Client: The target is a STAS/SEC14 domain-containing protein from Gammaproteobacteria.

Target sequence: MQHGLNDVELQGNLFICRPKGAFNLEGVTEYETKFAHMAATLKGQVWGILNIYHDYETGGPDVQQRIWSQFNWSANHGCDFIGFVICNPLHEFAAKQTIKGIDIKQMKTFHDEPSAFAWIEQALQEANA

Starting antibody Fv, numbered sequentially along each chain: VH: QVQLQESGAEVMKPGASVKISCKATGYILRGNLVEWVKQRPGHGLEWIGEIFPQFSWIYYNEKFKGKATFTADTSSNTAYMQLSSLTSEDSAVYYCARYISQVLYWGQGTTLTVSS VL: DIELTQSPATLSVTPGDSVSLSCRASQSIRDKLHWYQQKSHESPRLLIKYVSTLMSGIPSRFSGSGSGTDFTLSINSVETEDFGMYFCQQSLELPLTFGGGTKLEIK

The two are predicted to dock like this:
């Protein structure tokens, strides 16, 4: 049975991820499938990921490793900007684990969606001008 | 300690095939990219391609399509590159490397000599 | 494919000299340029990532600069352990590509 849902959208060169609930491996596999389909359109582009954790409850160590692996791939293939919209210390910890050991060009955390979107949209516009 | 250990030097005849291994220790290969690079004496470095074992995503440099084949065994934490139809032009040092944060961390290299 | 051209091919110096190594890209690669050192019979070692970020454990006499298409690795007061090959690498897009290298040798 799948636990966790991530509403993943690609708008231009920006992934918008809204994970909801607590994840198991089945839940993260569903996310990976969505990501793979969308990422194919981004070759050679500078792009970004915005993670909106409003309803996110994380997952166990195996789930965290899978998510880390996908961010690792992204950072090596044009993802220069990662934003996190966080609401509590659990989200702050999850964001740190997601990019642990990955040297992202720019990473920022926010406490509201408008600020996060304003930042990452401007950053992507400038990087691709 | 994070480390990549390649298989030992090989001497092969033209037309043969060889399989070079790259064992990762200190990290989980499944979620990490493995790059393969060729270095001939005096010719610099050529990127052969990469494998991402988690999704079985493989990208070959067009120069090496049909020459190189990548696989990985996540249970043994080992990546492999097979080179087919060997010629003297395949004599080189072959590196595997971990690709993280857009930079390469290299194994020790495997010397391949192809001679009659 | 993005071509990287390094110059000079060989640089002969006396320890204590300061030197600059050039890497030129065939198109803008923004800041996606990295530098490696390779000593005889060794694998490449990462020195600098993203043009100018010095890796932990690399001496401060190494520095990098540039952007777009023109990049420079500088060594202030070369020491005997610095002799060897230096390669640049771009990471803007696949295939990954490397410069032809600059050999730094003792005069």
């Amino acid at each position: 049975m799948q636990h966790g849902l991530n509403d993943v959208e690609l708008q231009g060169n920006l992934f918008i991820c809204r994970p909801k609930g607590a994840f198991n491996l089945e839940g993260v596999t569903e996310y990976e499938t969505k990501f793979a389909h969308m990422a194919a359109t981004l070759k050679g582009q500078v792009w970004g990921i915005l993670n909106i954790y409003h309803d996110y409850e994380t997952g166990g160590p195996d789930v965290q490793q899978r998510i880390w692996s996908q961010f690792n791939w992204s950072a090596n293939h044009g993802c220069d900007f990662i934003g996190f919209v966080i609401c509590n210390p659990l989200h702050e910890f999850a964001a740190k684990q997601t990019i642990k050991g990955i040297d992202i060009k720019q990473m920022k955390t926010f406490h509201d969606e408008p600020s996060a979107f304003a930042w990452i949209e401007q950053a992507l516009q400038e990087a691709n001008a | 300690q994070v480390q990549l250990q390649e298989s030992g030097a090989e001497v092969m005849k033209p037309g043969a095939s060889v399989k070079i291994s790259c064992k990762a220790t200190g990290y989980i290969l499944r979620g990490n990219l493995v790059e393969w690079v060729k270095q001939r004496p005096g010719h610099g470095l050529e990127w052969i391609g990469e494998i991402f074992p988690q999704f079985s995503w493989i990208y070959y440099n067009e120069k090496f399509k049909g020459k190189a084949t990548f696989t990985a065994d996540t249970s043994s934490n080992t990546a492999y590159m097979q080179l087919s139809s060997l010629t003297s032009e395949d004599s080189a040092v072959y590196y595997c490397a971990r690709y993280i944060s857009q930079v390469l961390y290299w194994g020790q290299g495997t010397t391949l000599t192809v001679s009659s | 494919d993005i071509e990287l051209t390094q110059s000079p091919a060989t640089l002969s110096v006396t320890p204590g000299d300061s030197v600059s190594l050039s890497c030129r890209a065939s198109q803008s690669i923004r800041d996606k340029l990295h530098w490696y050192q390779q000593k005889s019979h060794e694998s490449p070692r990462l020195l600098i990532k993203y043009v100018s970020t010095l890796m932990s454990g690399i001496p401060s006499r190494f520095s990098g600069s540039g952007s777009g298409t023109d990049f420079t690795l500088s060594i202030n007061s070369v020491e005997t352990e610095d002799f060897g090959m230096y390669f640049c690498q771009q990471s803007l897009e696949l295939p990954l590509t490397f410069g032809g290298g600059t050999k730094l040798e003792i005069k």

Consultant: All structures and binding effects here are computed predictions, not laboratory measurements.

Client: The first step is VH E50S, Y99F and S101R. Glu50 hydrogen-bonds to target His77, Tyr99 and Ser101 make backbone hydrogen bonds to target Asn76, and Ser101 also holds target Asp103. What happens?

Consultant: The variant is predicted to bind far worse. No reliable pose emerges, so the cause is unclear, and the starting design remains the parent.

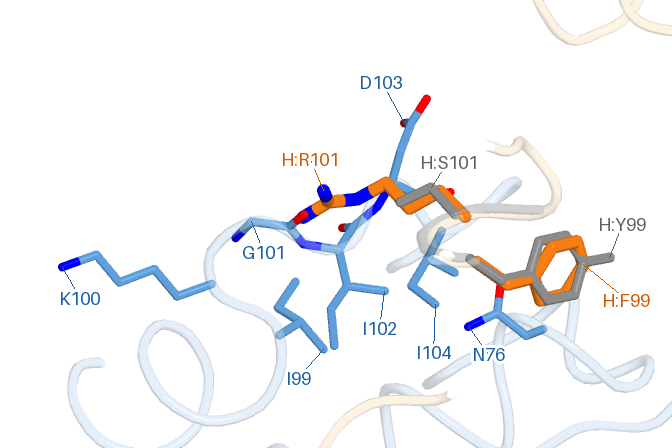
VH S101R and Y99F, overlaid on the parent's pose near target Asn76 and Asp103, with old side chains gray, new ones orange and target residues blue. Dashes in these pictures mark polar contacts in a single prediction; the discussion ignores those that don't recur across predictions.

Client: What about VH L33D and Y99R? Leu33 rests against target Trp73, Asn76 and His77, and Tyr99 against Asn76.

Consultant: They are expected to help, and become part of the parent. Asp33 hydrogen-bonds to target Asn76, while Arg99 keeps tyrosine's contacts and adds a bond to the Asn76 backbone. Polar partners probably suit this asparagine, though neither edit can be credited alone.

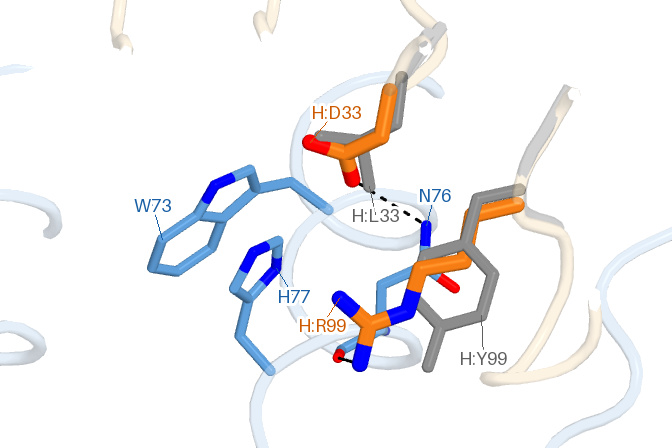
VH L33D and Y99R beside target Trp73, Asn76 and His77.

Client: And VH F52I with VL R30W? Phe52 packs against target Ser69 and Trp73; Arg30 hydrogen-bonds to the backbone of target Ala127.

Consultant: That is predicted to destabilize the complex greatly, so the parent stays. Ile52 reaches only Trp73, and Trp30 trades the hydrogen bond for packing on target Val46. Losing the flat phenyl ring may matter, but these contacts hardly explain so large a drop.

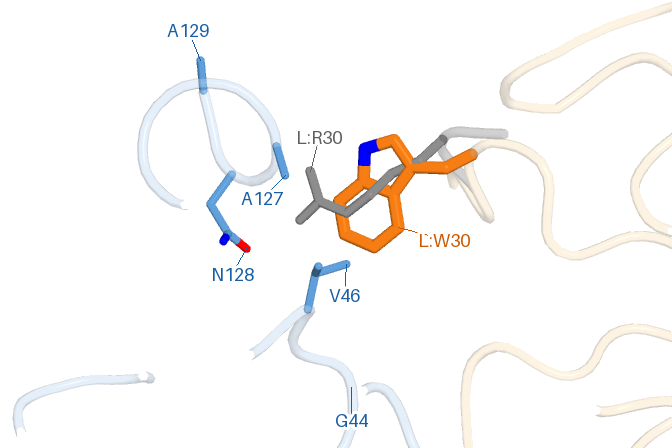
VL R30W near target Val46 and Ala127.

Client: How do VH D33N and V34T fare? Asp33 bonds to target Asn76, and Val34 has no lasting target contact.

Consultant: Predicted binding is about the same, and the parent is kept. Asn33 preserves the bond and Thr34 makes no steady contact, suggesting that position 33 can do its job without a charge.

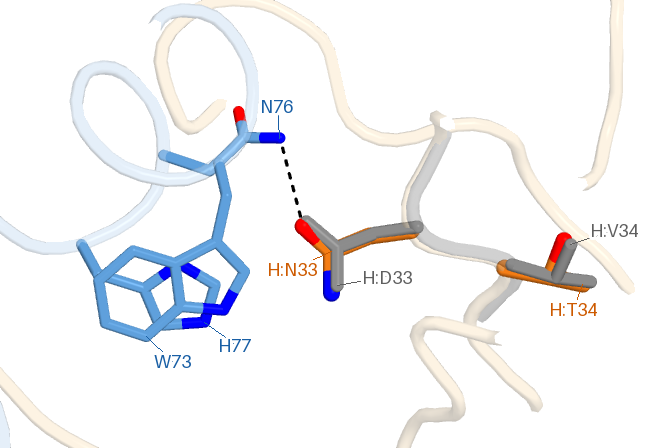
VH D33N and V34T near target Trp73, Asn76 and His77.

Client: Take VH G31L with VL R30Y. Gly31's backbone bonds to target Asn72, and Arg30 to target Ala127.

Consultant: They are expected to make little difference, and neither is adopted. Leu31 packs against target Gln65 and Ser69, shifting its backbone bond to Ser69, while VH Phe52 and Gln54 lose hold of that serine. Tyr30 only grazes the target's C-terminus. Gains and losses may cancel.

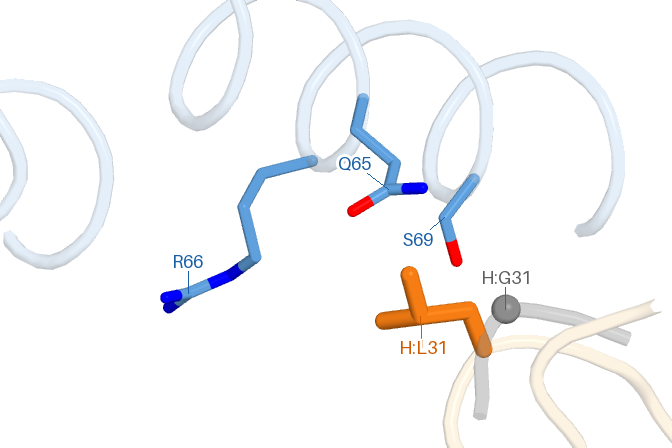
VH G31L beside target Gln65, Arg66 and Ser69.

Client: What of VH D33Y and E50D, where the old residues hydrogen-bond to target Asn76 and His77, respectively?

Consultant: The pair is expected to hurt badly and is dropped. There is no dependable pose to inspect. Tyrosine might crowd the site, or the shorter aspartate might fall short of His77.

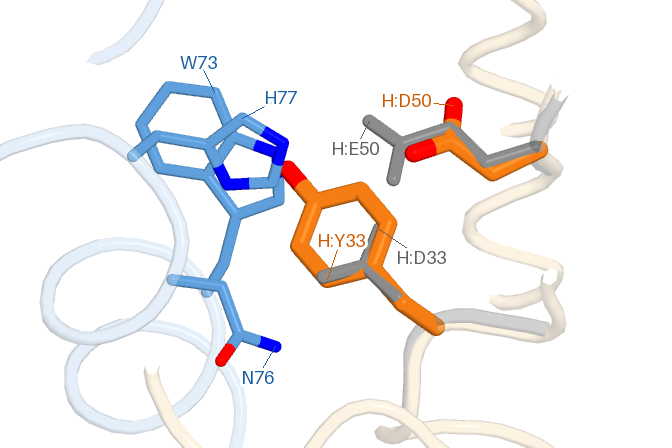
VH D33Y and E50D, overlaid on the parent's pose by target Trp73, Asn76 and His77.

Client: And VH E50K with F52W? Glu50 holds target His77, and Phe52 lies against target Ser69 and Trp73.

Consultant: Much worse binding is predicted, so the parent stands. The pose is uncertain. Lysine cannot accept a hydrogen bond as glutamate can, and tryptophan adds bulk, so either could be responsible.

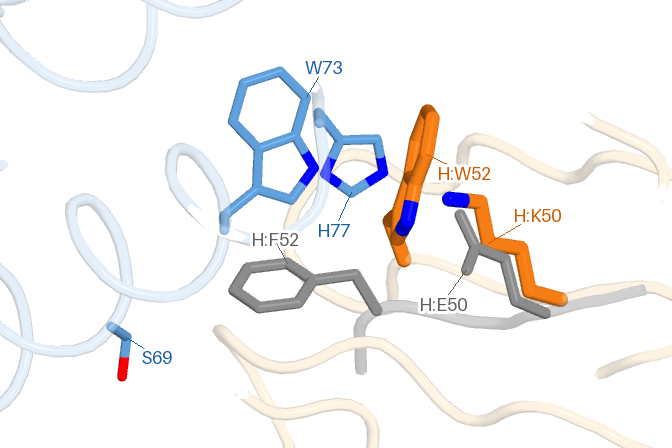
VH F52W and E50K near target Ser69, Trp73 and His77.

Client: Suppose VH D33N comes with VL K32N. Asp33 bonds to target Asn76; Lys32 forms a salt bridge with target Asp80, though it sits near the like-charged target Lys105.

Consultant: This is predicted to bind worse and is set aside. Asn32 makes no steady contact, and Asn33 now merely brushes the target. Since D33N was tolerated earlier, the lost link to Asp80 is the likelier cause.

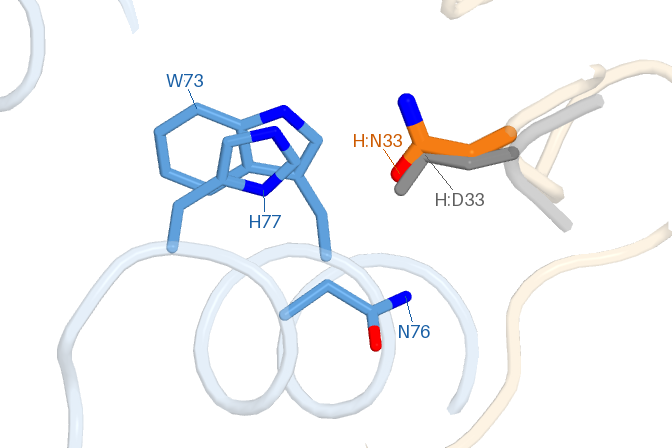
VH D33N beside target Trp73, Asn76 and His77.

Client: How about VH E50R and W57Y with VL R30W? Glu50 bonds to target His77, Trp57 covers target Ala36 and Trp73, and Arg30 bonds to target Ala127.

Consultant: They are predicted to destabilize the complex severely, and none is kept. No trustworthy pose results. Every variant replacing Glu50 has fared this way, which points to that residue, although other edits always came along.

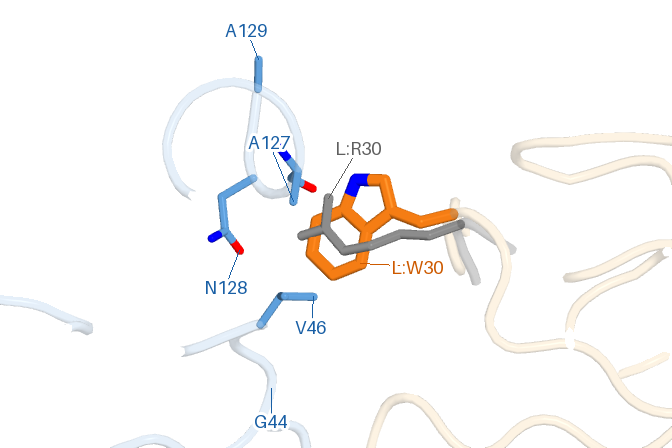
VL R30W by target Val46, Ala127 and Asn128.

Client: What do VH I100S and VL Y50W do? Ile100 just grazes target Asn76, and Tyr50 has no consistent target contact.

Consultant: They are expected to help, and both enter the parent. Ser100 still only skims Asn76, while Trp50 packs against target Lys105. The larger ring may cover lysine's hydrocarbon stem, but that contact does not persist in later models, so the explanation is tentative.

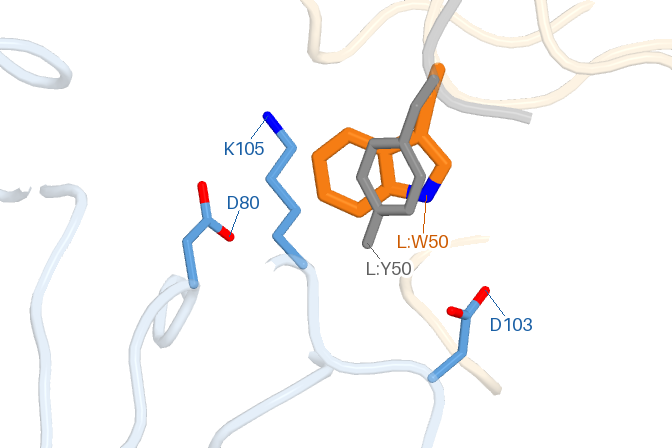
VL Y50W near target Asp80, Asp103 and Lys105.

Client: And VH D33Y with S101W? Asp33 and the Ser101 backbone bond to target Asn76, and Ser101 sits against target Asp103.

Consultant: The variant is predicted to bind far worse, leaving the parent unchanged. No pose is convincing. Two bulky rings may overfill the space around Asn76, consistent with the earlier steps containing Tyr33 or Arg101.

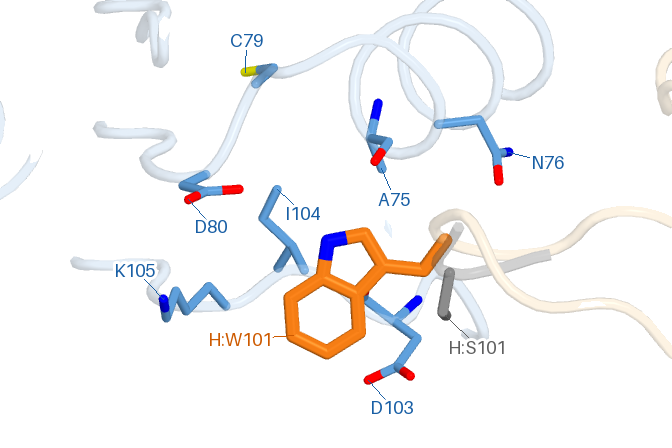
VH S101W near target Asn76, Asp80 and Asp103.

Client: Consider VH R30Y, G31Y and Q54H. This Arg30 lightly touches target Gln65, Gly31's backbone bonds to target Asn72, and Gln54 packs on target Arg66 and bonds to Ser69.

Consultant: Together they are predicted to stabilize the complex, giving a new parent. Tyr30 has no stable contact. Tyr31 keeps the Asn72 bond and lies against target Gln65, Trp68 and Ser69, while His54 hydrogen-bonds to target Glu32, Arg66 and Ser69. These two rings probably cover the helical surface better, though their contributions cannot be separated.

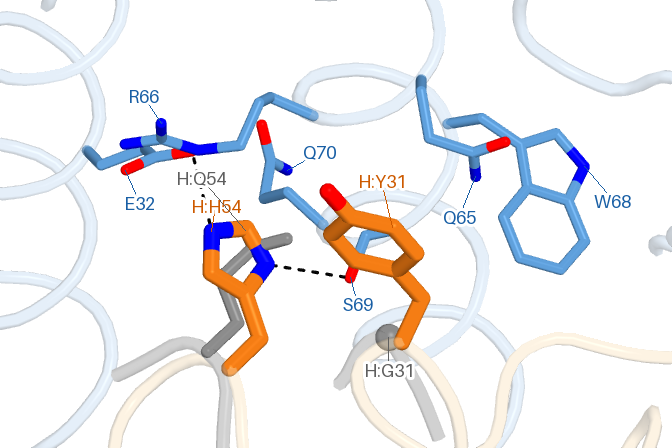
VH G31Y and Q54H among target Glu32, Gln65, Arg66, Trp68 and Ser69.

Client: What about VH H54K and VL W50K? His54 bonds to target Glu32, Arg66 and Ser69; Trp50 now only brushes target Asp80.

Consultant: They are expected to hurt, so the parent is retained. Lys54 and Lys50 form salt bridges with target Glu32 and Asp103, respectively. However, Lys54 loses Ser69 and brings positive charge close to Arg66, and VH Tyr31 leaves target Trp68. Repulsion and lost packing may outweigh the new bridges.

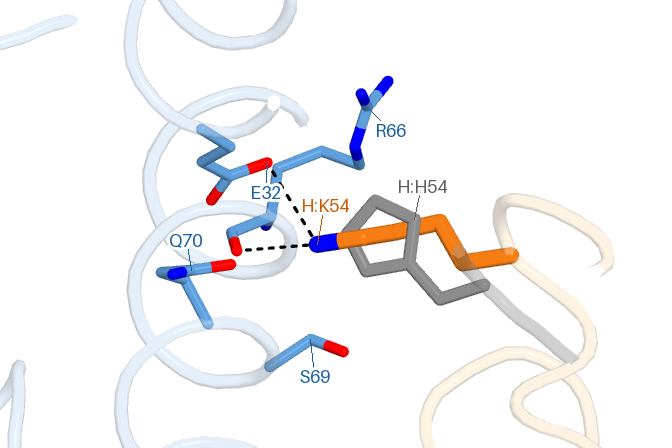
VH H54K beside target Glu32, Arg66 and Ser69.

Client: And VL K32H with K49H? These lysines form salt bridges with target Asp80 and Asp103, respectively.

Consultant: Predicted binding is essentially unchanged, and the parent stays. His32 hydrogen-bonds to Asp80, while His49 scarcely reaches Asp103. A hydrogen bond seems enough at Asp80, and the Asp103 bridge looks dispensable.

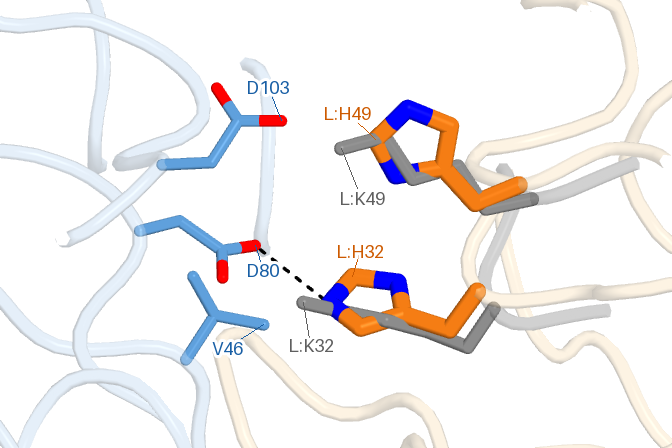
VL K32H and K49H near target Asp80 and Asp103.

Client: Which design comes out best?

Consultant: The one carrying VH R30Y, G31Y, L33D, Q54H, Y99R and I100S with VL Y50W. It is predicted to bind far better than the start.

Its sequence is: VH: QVQLQESGAEVMKPGASVKISCKATGYILYYNDVEWVKQRPGHGLEWIGEIFPHFSWIYYNEKFKGKATFTADTSSNTAYMQLSSLTSEDSAVYYCARRSSQVLYWGQGTTLTVSS VL: DIELTQSPATLSVTPGDSVSLSCRASQSIRDKLHWYQQKSHESPRLLIKWVSTLMSGIPSRFSGSGSGTDFTLSINSVETEDFGMYFCQQSLELPLTFGGGTKLEIK

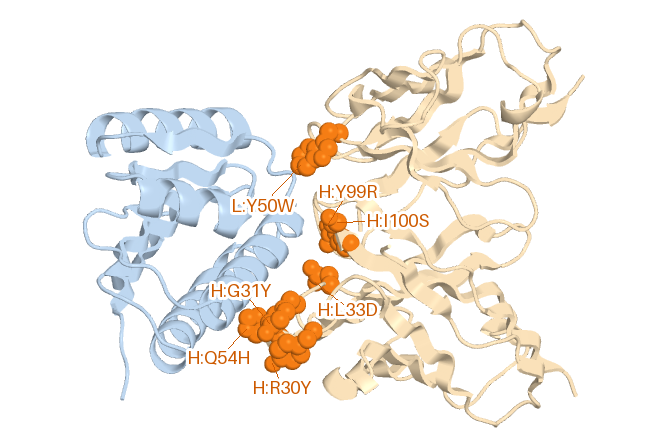
The final complex, with the target pale blue, the binder pale orange and changed side chains as orange spheres.

Client: What does this target want from a binder?

Consultant: The predictions favor a hydrogen-bond network around target Asn76 and His77: aspartate or asparagine at VH 33, glutamate at 50, arginine at 99, a small serine at 101 and glutamine at 102. They favor rings against the target's helices, with VH Tyr31 at Gln65 and Trp68, Phe52 and Trp57 at Trp73, and His54 between Glu32, Arg66 and Ser69. VL 32 appears to need a donor that reaches target Asp80, such as lysine or histidine.

They argue against replacing VH Glu50 or Phe52, putting large side chains at VH 33 or 101, and placing lysine beside target Arg66. Because the edits come in groups, these preferences remain inferences.